Reading an antibody interface on a PepSY-like protein

The target is a putative beta-lactamase-inhibitor-like, PepSY-like domain-containing protein from Bergeyella zoohelcum. The binder is an antibody Fv.

Target sequence: MKKILITAMTLFVGVIFGQEGPIGFNQLPKNAQSFVNKYFGKGVVSTVIRDKEVSKIDYKVIMKDGTKITFDGRGNWDDVETKGYSVPAALIPVSIRNYVAQNYKGIQIVGIDKESYKYKIELSNRMDLEFNKQGKFIKIGD

Starting design: VH: QVQLVQSGAEVKKPGASVKVSCKAFGYTFTLYNIHWVRQAPGQGLEWVGWIYPLSGFTRYAQKFQGRVTMTRDTSISTAYMELSRLRSDDTAVYYCARMDVKLGRALDSWGQGTMVTVSS VL: DIQMTQSPSSVSASVGDRVTIACQASQYIDNDLNWYQQRPGKAPQLLIYAASRLQSGVPSRFSGSGSGTDFTLTINSLQPEDFATYYCQQSATKRLTFGGGTKLEIK

This is the structural model for those sequences.
Amino acid sequence: MKKILITAMTLFVGVIFGQEGPIGFNQLPKNAQSFVNKYFGKGVVSTVIRDKEVSKIDYKVIMKDGTKITFDGRGNWDDVETKGYSVPAALIPVSIRNYVAQNYKGIQIVGIDKESYKYKIELSNRMDLEFNKQGKFIKIGD
Amino acid sequence: QVQLVQSGAEVKKPGASVKVSCKAFGYTFTLYNIHWVRQAPGQGLEWVGWIYPLSGFTRYAQKFQGRVTMTRDTSISTAYMELSRLRSDDTAVYYCARMDVKLGRALDSWGQGTMVTVSS
Amino acid sequence: DIQMTQSPSSVSASVGDRVTIACQASQYIDNDLNWYQQRPGKAPQLLIYAASRLQSGVPSRFSGSGSGTDFTLTINSLQPEDFATYYCQQSATKRLTFGGGTKLEIK
Repeated sequence: MKKILITAMTLFVGVIFGQEGPIGFNQLPKNAQSFVNKYFGKGVVSTVIRDKEVSKIDYKVIMKDGTKITFDGRGNWDDVETKGYSVPAALIPVSIRNYVAQNYKGIQIVGIDKESYKYKIELSNRMDLEFNKQGKFIKIGD
Repeated sequence: QVQLVQSGAEVKKPGASVKVSCKAFGYTFTLYNIHWVRQAPGQGLEWVGWIYPLSGFTRYAQKFQGRVTMTRDTSISTAYMELSRLRSDDTAVYYCARMDVKLGRALDSWGQGTMVTVSS
Repeated sequence: DIQMTQSPSSVSASVGDRVTIACQASQYIDNDLNWYQQRPGKAPQLLIYAASRLQSGVPSRFSGSGSGTDFTLTINSLQPEDFATYYCQQSATKRLTFGGGTKLEIK
């Protein structure tokens, strides 16, 4: 997550990414549309952004409640960040959910980033946890 | 009722260290980050860092990296902040405060403050 | 780090006045902004969280507004106990920052 993700700021307050712009919800890949409807369908979509690079495309969906969802060019989700409420449980591997419930009682998972070799989990208290793809805890992240 | 009670005022010489304590009452100590915030006389609030007491994990403001250490003792519900290599501009009131994630990650309860005076 | 700019640095007003205090973030922070009141000789107290939500026990004459980078604290019908310094603070990142404060003096 190296890019500045403040796309709304980029479009309205200053620096503009030359290859990033708003699109309609129906311009998302069909599977990304289905994902949003299935897991976030009670929410209202605020903005949909296509980030177009030379060799790849990414999509971002920003909900009115501040939830941000990132998809790769094929419409597969790779990042969900909420504004302080739990990420839908179905999006979190069971072993990770159990680890957090056992070791961080009263703390919610508010973000999940699926990387090639690990999961990065953000907790509501601003701690980050890292797990391998089998769902085993690796370390507390920075 | 949530309450944070800090150790008493300290007077130190430049180059020394100081360790301030913050004892928590009325809630489960391990579940909430404890932040440290200082205020030099007549000045504004300056964030120093936070500790998550369950794990002991810390995050410090860049300005204090290398001089501050935050710790805790969960058996007595107490957080500590130690500041080393003190300078006269470290003279300030040091507050501990609890972060509540349900209140927008706001600092919803504050200790009474600990005055640390650094003078030659 | 996100810089928070408060204005004015001080304001004088009378009991019953409406006072407005501004806070600006150096980058987009959604509604991740909190307001604190600090009376002379006392610790700060949480007043407003998430830009616009009143903390429990805070009188309704206090209100917060704004999102993104520009935020406002408003005190309607100023009371003698409102004589204090007010700070905004961003909670959008893991490293908190405060505004410089606004001292409210009663004429």

The site spans target strands and loops, including S124 to D128, Y104, K68 and K83. Binder residues carry H: (heavy chain) or L: (light chain), target residues have no prefix, and numbering is sequential along each chain. All structures and outcomes here are computed rather than measured.

Q: Is H:N33Y + L:A92R affinity-enhancing, affinity-reducing or affinity-neutral?

A: Strongly affinity-reducing, in the prediction. In the start, H:N33 hydrogen-bonds to the backbone of N125, and the L:A92 backbone to R126. The mutant has no reliable pose. Tyrosine may crowd N125 and arginine may repel the basic site, but neither swap is isolated.

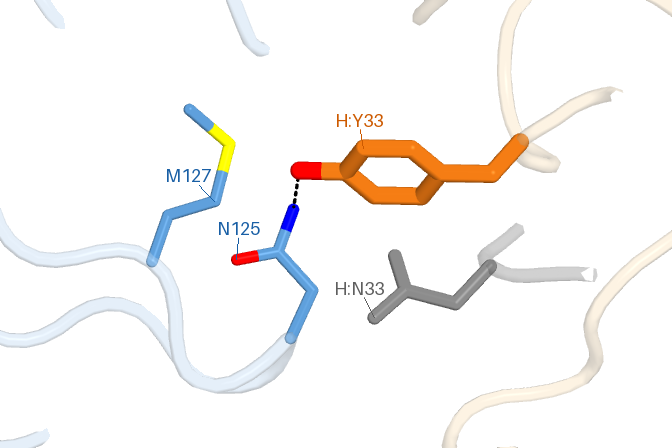
H:N33Y beside target N125 and M127, with the old side chain gray, the new orange and target residues blue. The close-ups each come from a single predicted structure, whose polar contacts are dashed; a bond that most other predictions lack is treated as absent in the text.

Q: Could you tell me whether H:Y52F + L:Y28F improves affinity?

A: Yes, predicted affinity improves, making this the best design so far. Without the hydroxyl, H:F52 in CDR-H2 still lies against Y104, N125 and M127, and adds I107. L:F28 loses the tyrosine's contact with I6. Either swap could be responsible.

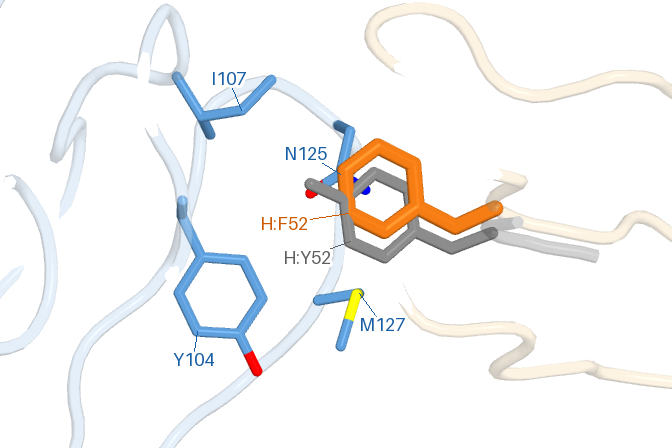
H:Y52F among target Y104, I107, N125 and M127.

Q: For H:F52Y + L:N31D + L:K94R, which way does binding move?

A: Steeply downward, as modelled. H:Y52 keeps the same neighbours, L:D31 gains a salt bridge to K83, and L:R94 retains the bridge to D128. H:N33 loses a hydrogen bond to N125, but the contacts do not explain so large a fall.

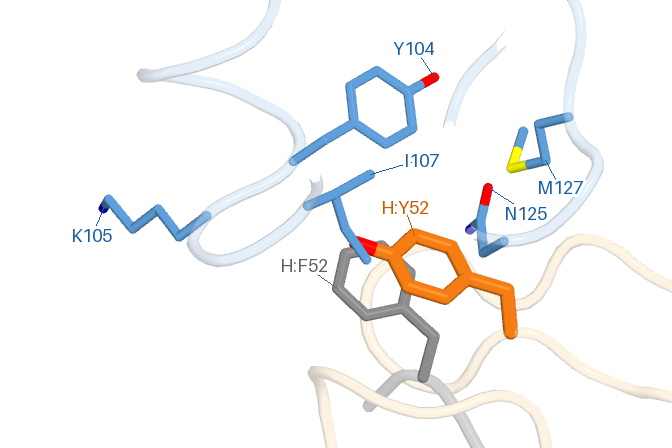
H:F52Y among target Y104, I107, N125 and M127.

Q: How would you categorise H:N33D + H:L103E + H:R105S?

A: As greatly reducing predicted affinity. Beforehand, H:N33 bonds to N125, while in CDR-H3, H:L103 rests on K83 and H:R105 meets R126 and the S124 backbone. Added negative charge might seem to suit these basic residues, yet the mutant cannot be placed with confidence.

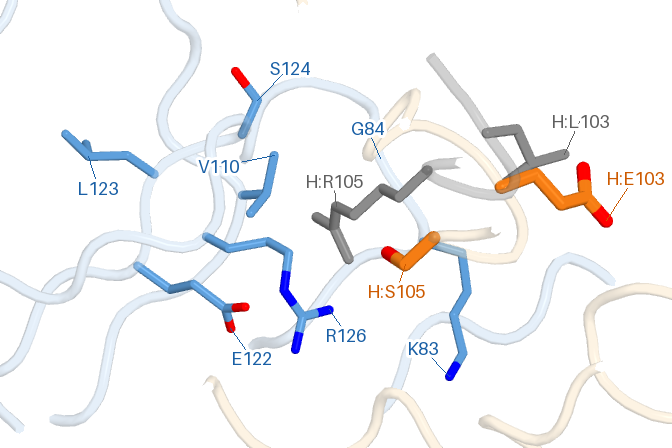
H:R105S and H:L103E near target K83, S124 and R126.

Q: Does L:D30K + L:D32I improve affinity?

A: No, computed affinity drops sharply. Both CDR-L1 aspartates form salt bridges with K83, and no dependable pose emerges without them. A like charge and a hydrocarbon probably make poor partners for that lysine.

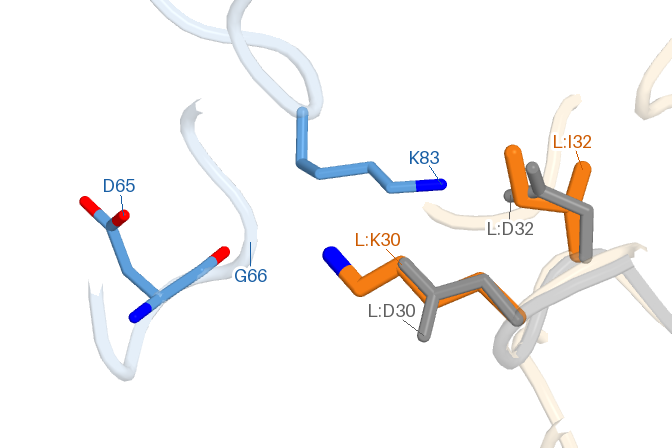
L:D30K + L:D32I laid onto the earlier pose, near target D65, G66 and K83.

Q: In which direction, if any, does L:A92Y shift binding?

A: Upward: predicted binding improves, and the swap is kept. This CDR-L3 position preserves its backbone hydrogen bond to R126, while the new ring reaches K3. The added surface may help, though the K3 contact does not persist in later designs.

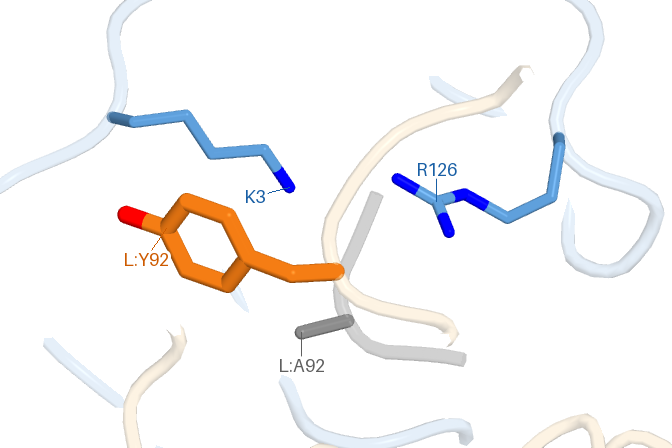
L:A92Y with target K3 and R126.

Q: Is H:L31W + H:N33I enhancing, reducing or neutral?

A: Predicted to be severely reducing. In CDR-H1, H:L31 sits against G106 and H:N33 hydrogen-bonds to N125. The mutant's pose is uncertain, but isoleucine's side chain cannot make such bonds, and tryptophan may be too bulky.

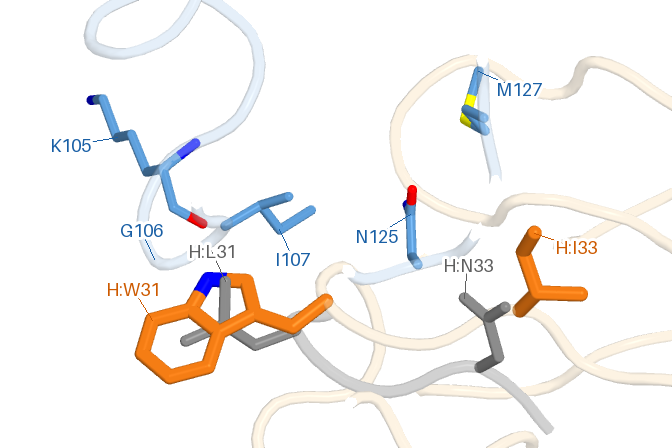
H:L31W + H:N33I near target G106, I107 and N125.

Q: Would you say H:L54G + L:F28Y improves affinity?

A: Yes, modelled affinity improves, and both swaps carry forward. H:L54 touches Y104 and L:F28 touches T7, whereas neither replacement holds a steady contact. The contacts leave this gain unexplained.

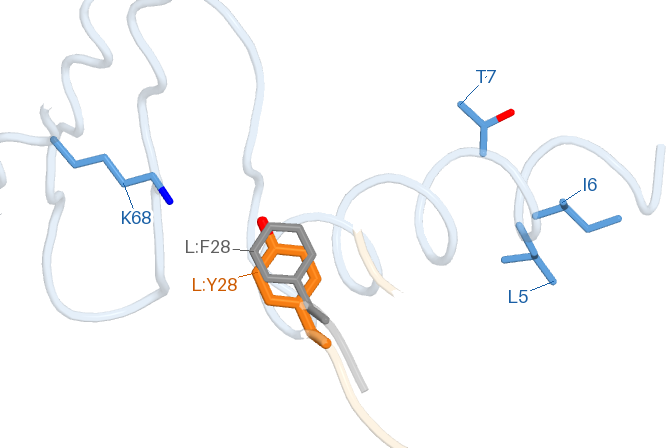
L:F28Y near target L5, I6, T7 and K68.

Q: Where does H:F52H + H:R59S + L:D30N take binding?

A: Far downward, by prediction. The pose shifts, and H:H52 hydrogen-bonds to N125 but leaves I107. H:S59 gives up a glancing contact with G141 and D142, and L:N30 forfeits the salt bridges to K68 and K83. Lost charge pairing is a plausible contributor.

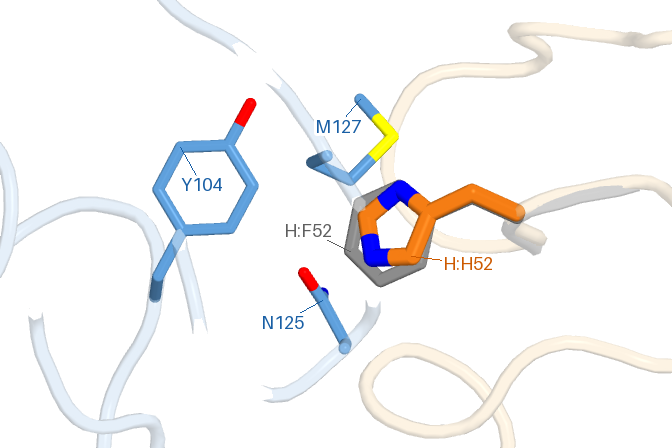
H:F52H near target Y104, N125 and M127, with the old binder laid onto the new pose.

Q: Which category fits L:D32N + L:T93I?

A: Affinity-reducing, as computed. L:I93 turns a faint contact with R126 into a backbone hydrogen bond, but neutral L:N32 only grazes K83. The missing salt bridge probably outweighs the new bond.

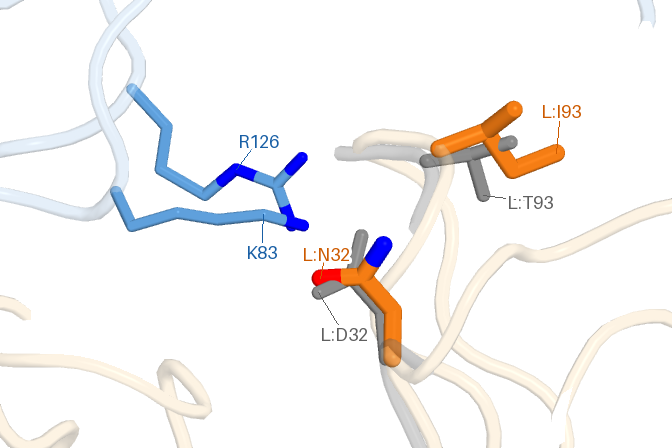
L:D32N + L:T93I with target K83 and R126.

Q: Can you tell me whether H:L31K + H:R59Y + L:Y92L raises affinity?

A: No, predicted affinity drops. H:K31 merely brushes the loop where leucine rests on G106, and H:Y59 finds no lasting partner. L:L92 keeps the backbone bond to R126. Poorer packing may be the cost, with no single swap clearly responsible.

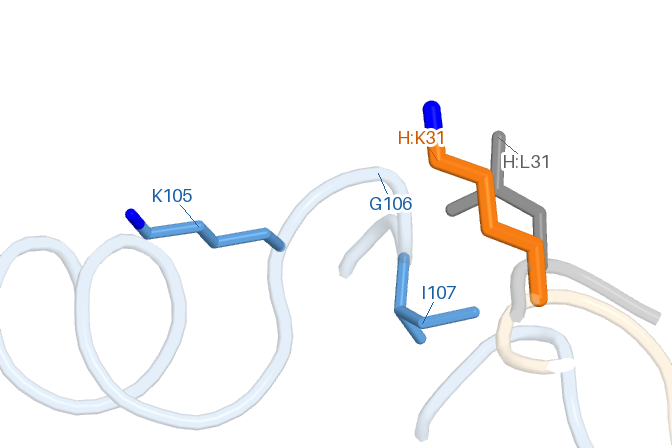
H:L31K beside target K105, G106 and I107.

Q: For H:F52Y + H:R105Y + L:Y28F, what is the direction of any change?

A: Upward: modelled binding improves, and all three swaps are kept. H:Y52 adds M127 to its neighbours, and L:F28, like the tyrosine before it, has no stable contact. H:Y105 lies against R126 as arginine does, but without the like charge. Relief of repulsion is a reasonable inference, though that swap is never tested alone.

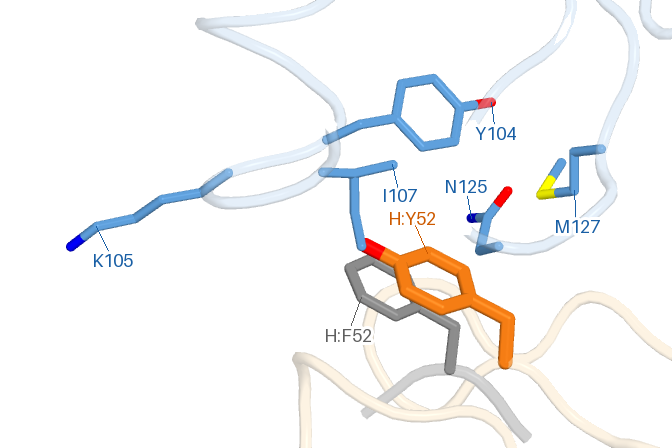
H:F52Y with target Y104, I107, N125 and M127.

Q: How would you classify H:F57Y + H:M99S?

A: Roughly affinity-neutral in the model, so neither swap is kept. H:Y57 covers M127 and I140 as phenylalanine does. H:S99 loses methionine's contacts with N125 and R126, perhaps offset by new ones nearby, such as H:Y105 against S124.

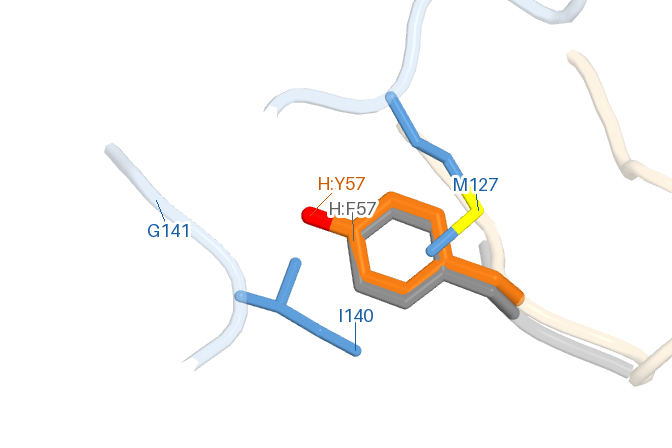
H:F57Y beside target M127, I140 and G141.

Q: Does L:S91Q + L:K94Y improve on the best design so far?

A: No, predicted affinity is about steady, and the swaps are set aside. L:Q91 adds a hydrogen bond to R126, while L:Y94 surrenders the salt bridge to D128. Gain and loss may cancel.

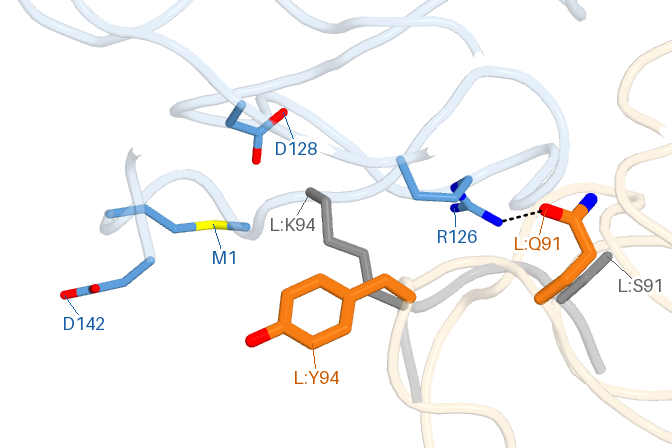
L:S91Q + L:K94Y near target R126, D128 and D142.

Q: Which way does binding go with H:N33D + L:Y92R?

A: Downward: computed binding deteriorates. H:D33 still touches N125 but no longer bonds to its backbone. L:R92 keeps its backbone bond to R126 yet brings positive charge near K68. Either change could hurt.

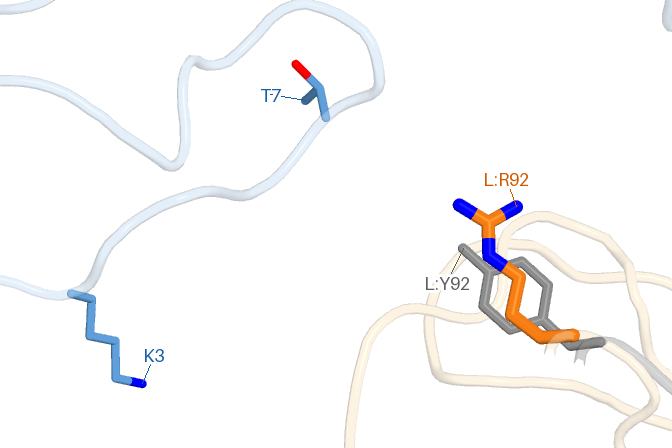
L:Y92R with target K3 and T7.

The best design overall differs from the start by H:L54G + H:R105Y + L:Y28F + L:A92Y and is predicted to bind far better, with a confidently modelled interface.

Final design: VH: QVQLVQSGAEVKKPGASVKVSCKAFGYTFTLYNIHWVRQAPGQGLEWVGWIYPGSGFTRYAQKFQGRVTMTRDTSISTAYMELSRLRSDDTAVYYCARMDVKLGYALDSWGQGTMVTVSS VL: DIQMTQSPSSVSASVGDRVTIACQASQFIDNDLNWYQQRPGKAPQLLIYAASRLQSGVPSRFSGSGSGTDFTLTINSLQPEDFATYYCQQSYTKRLTFGGGTKLEIK

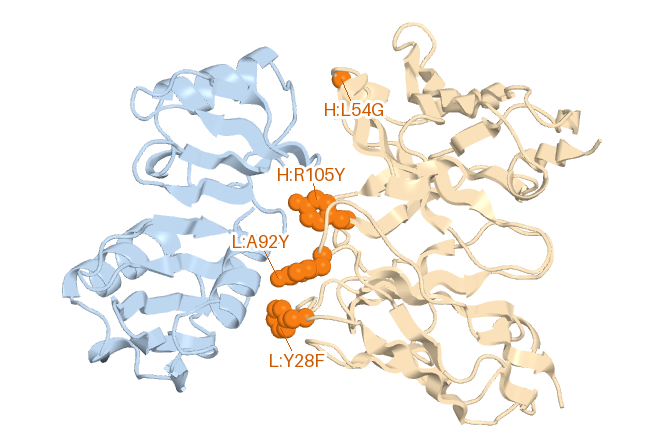
The final complex, with the target pale blue, the binder pale orange and side chains that differ from the start as orange spheres.

The predictions favor acidic side chains at L:30 and L:32, facing K68 and K83, and asparagine at H:33 to bond with the N125 backbone. Every mutant that replaces these fares worse, although always with more than one swap. Phenylalanine or tyrosine suits H:52 and H:57, over the patch formed by Y104, I107, M127 and I140.

Around R126, the favored arrangement is aromatic packing from H:W50 and H:Y105, with backbone hydrogen bonds from L:91 and L:92, preferably with tyrosine at the latter. H:M99 and the L:K94 bridge to D128 appear replaceable when other contacts compensate. The predictions argue against neutralising L:D30 or L:D32, disturbing H:N33, or adding positive charge at L:30 or L:92, near the target's lysines.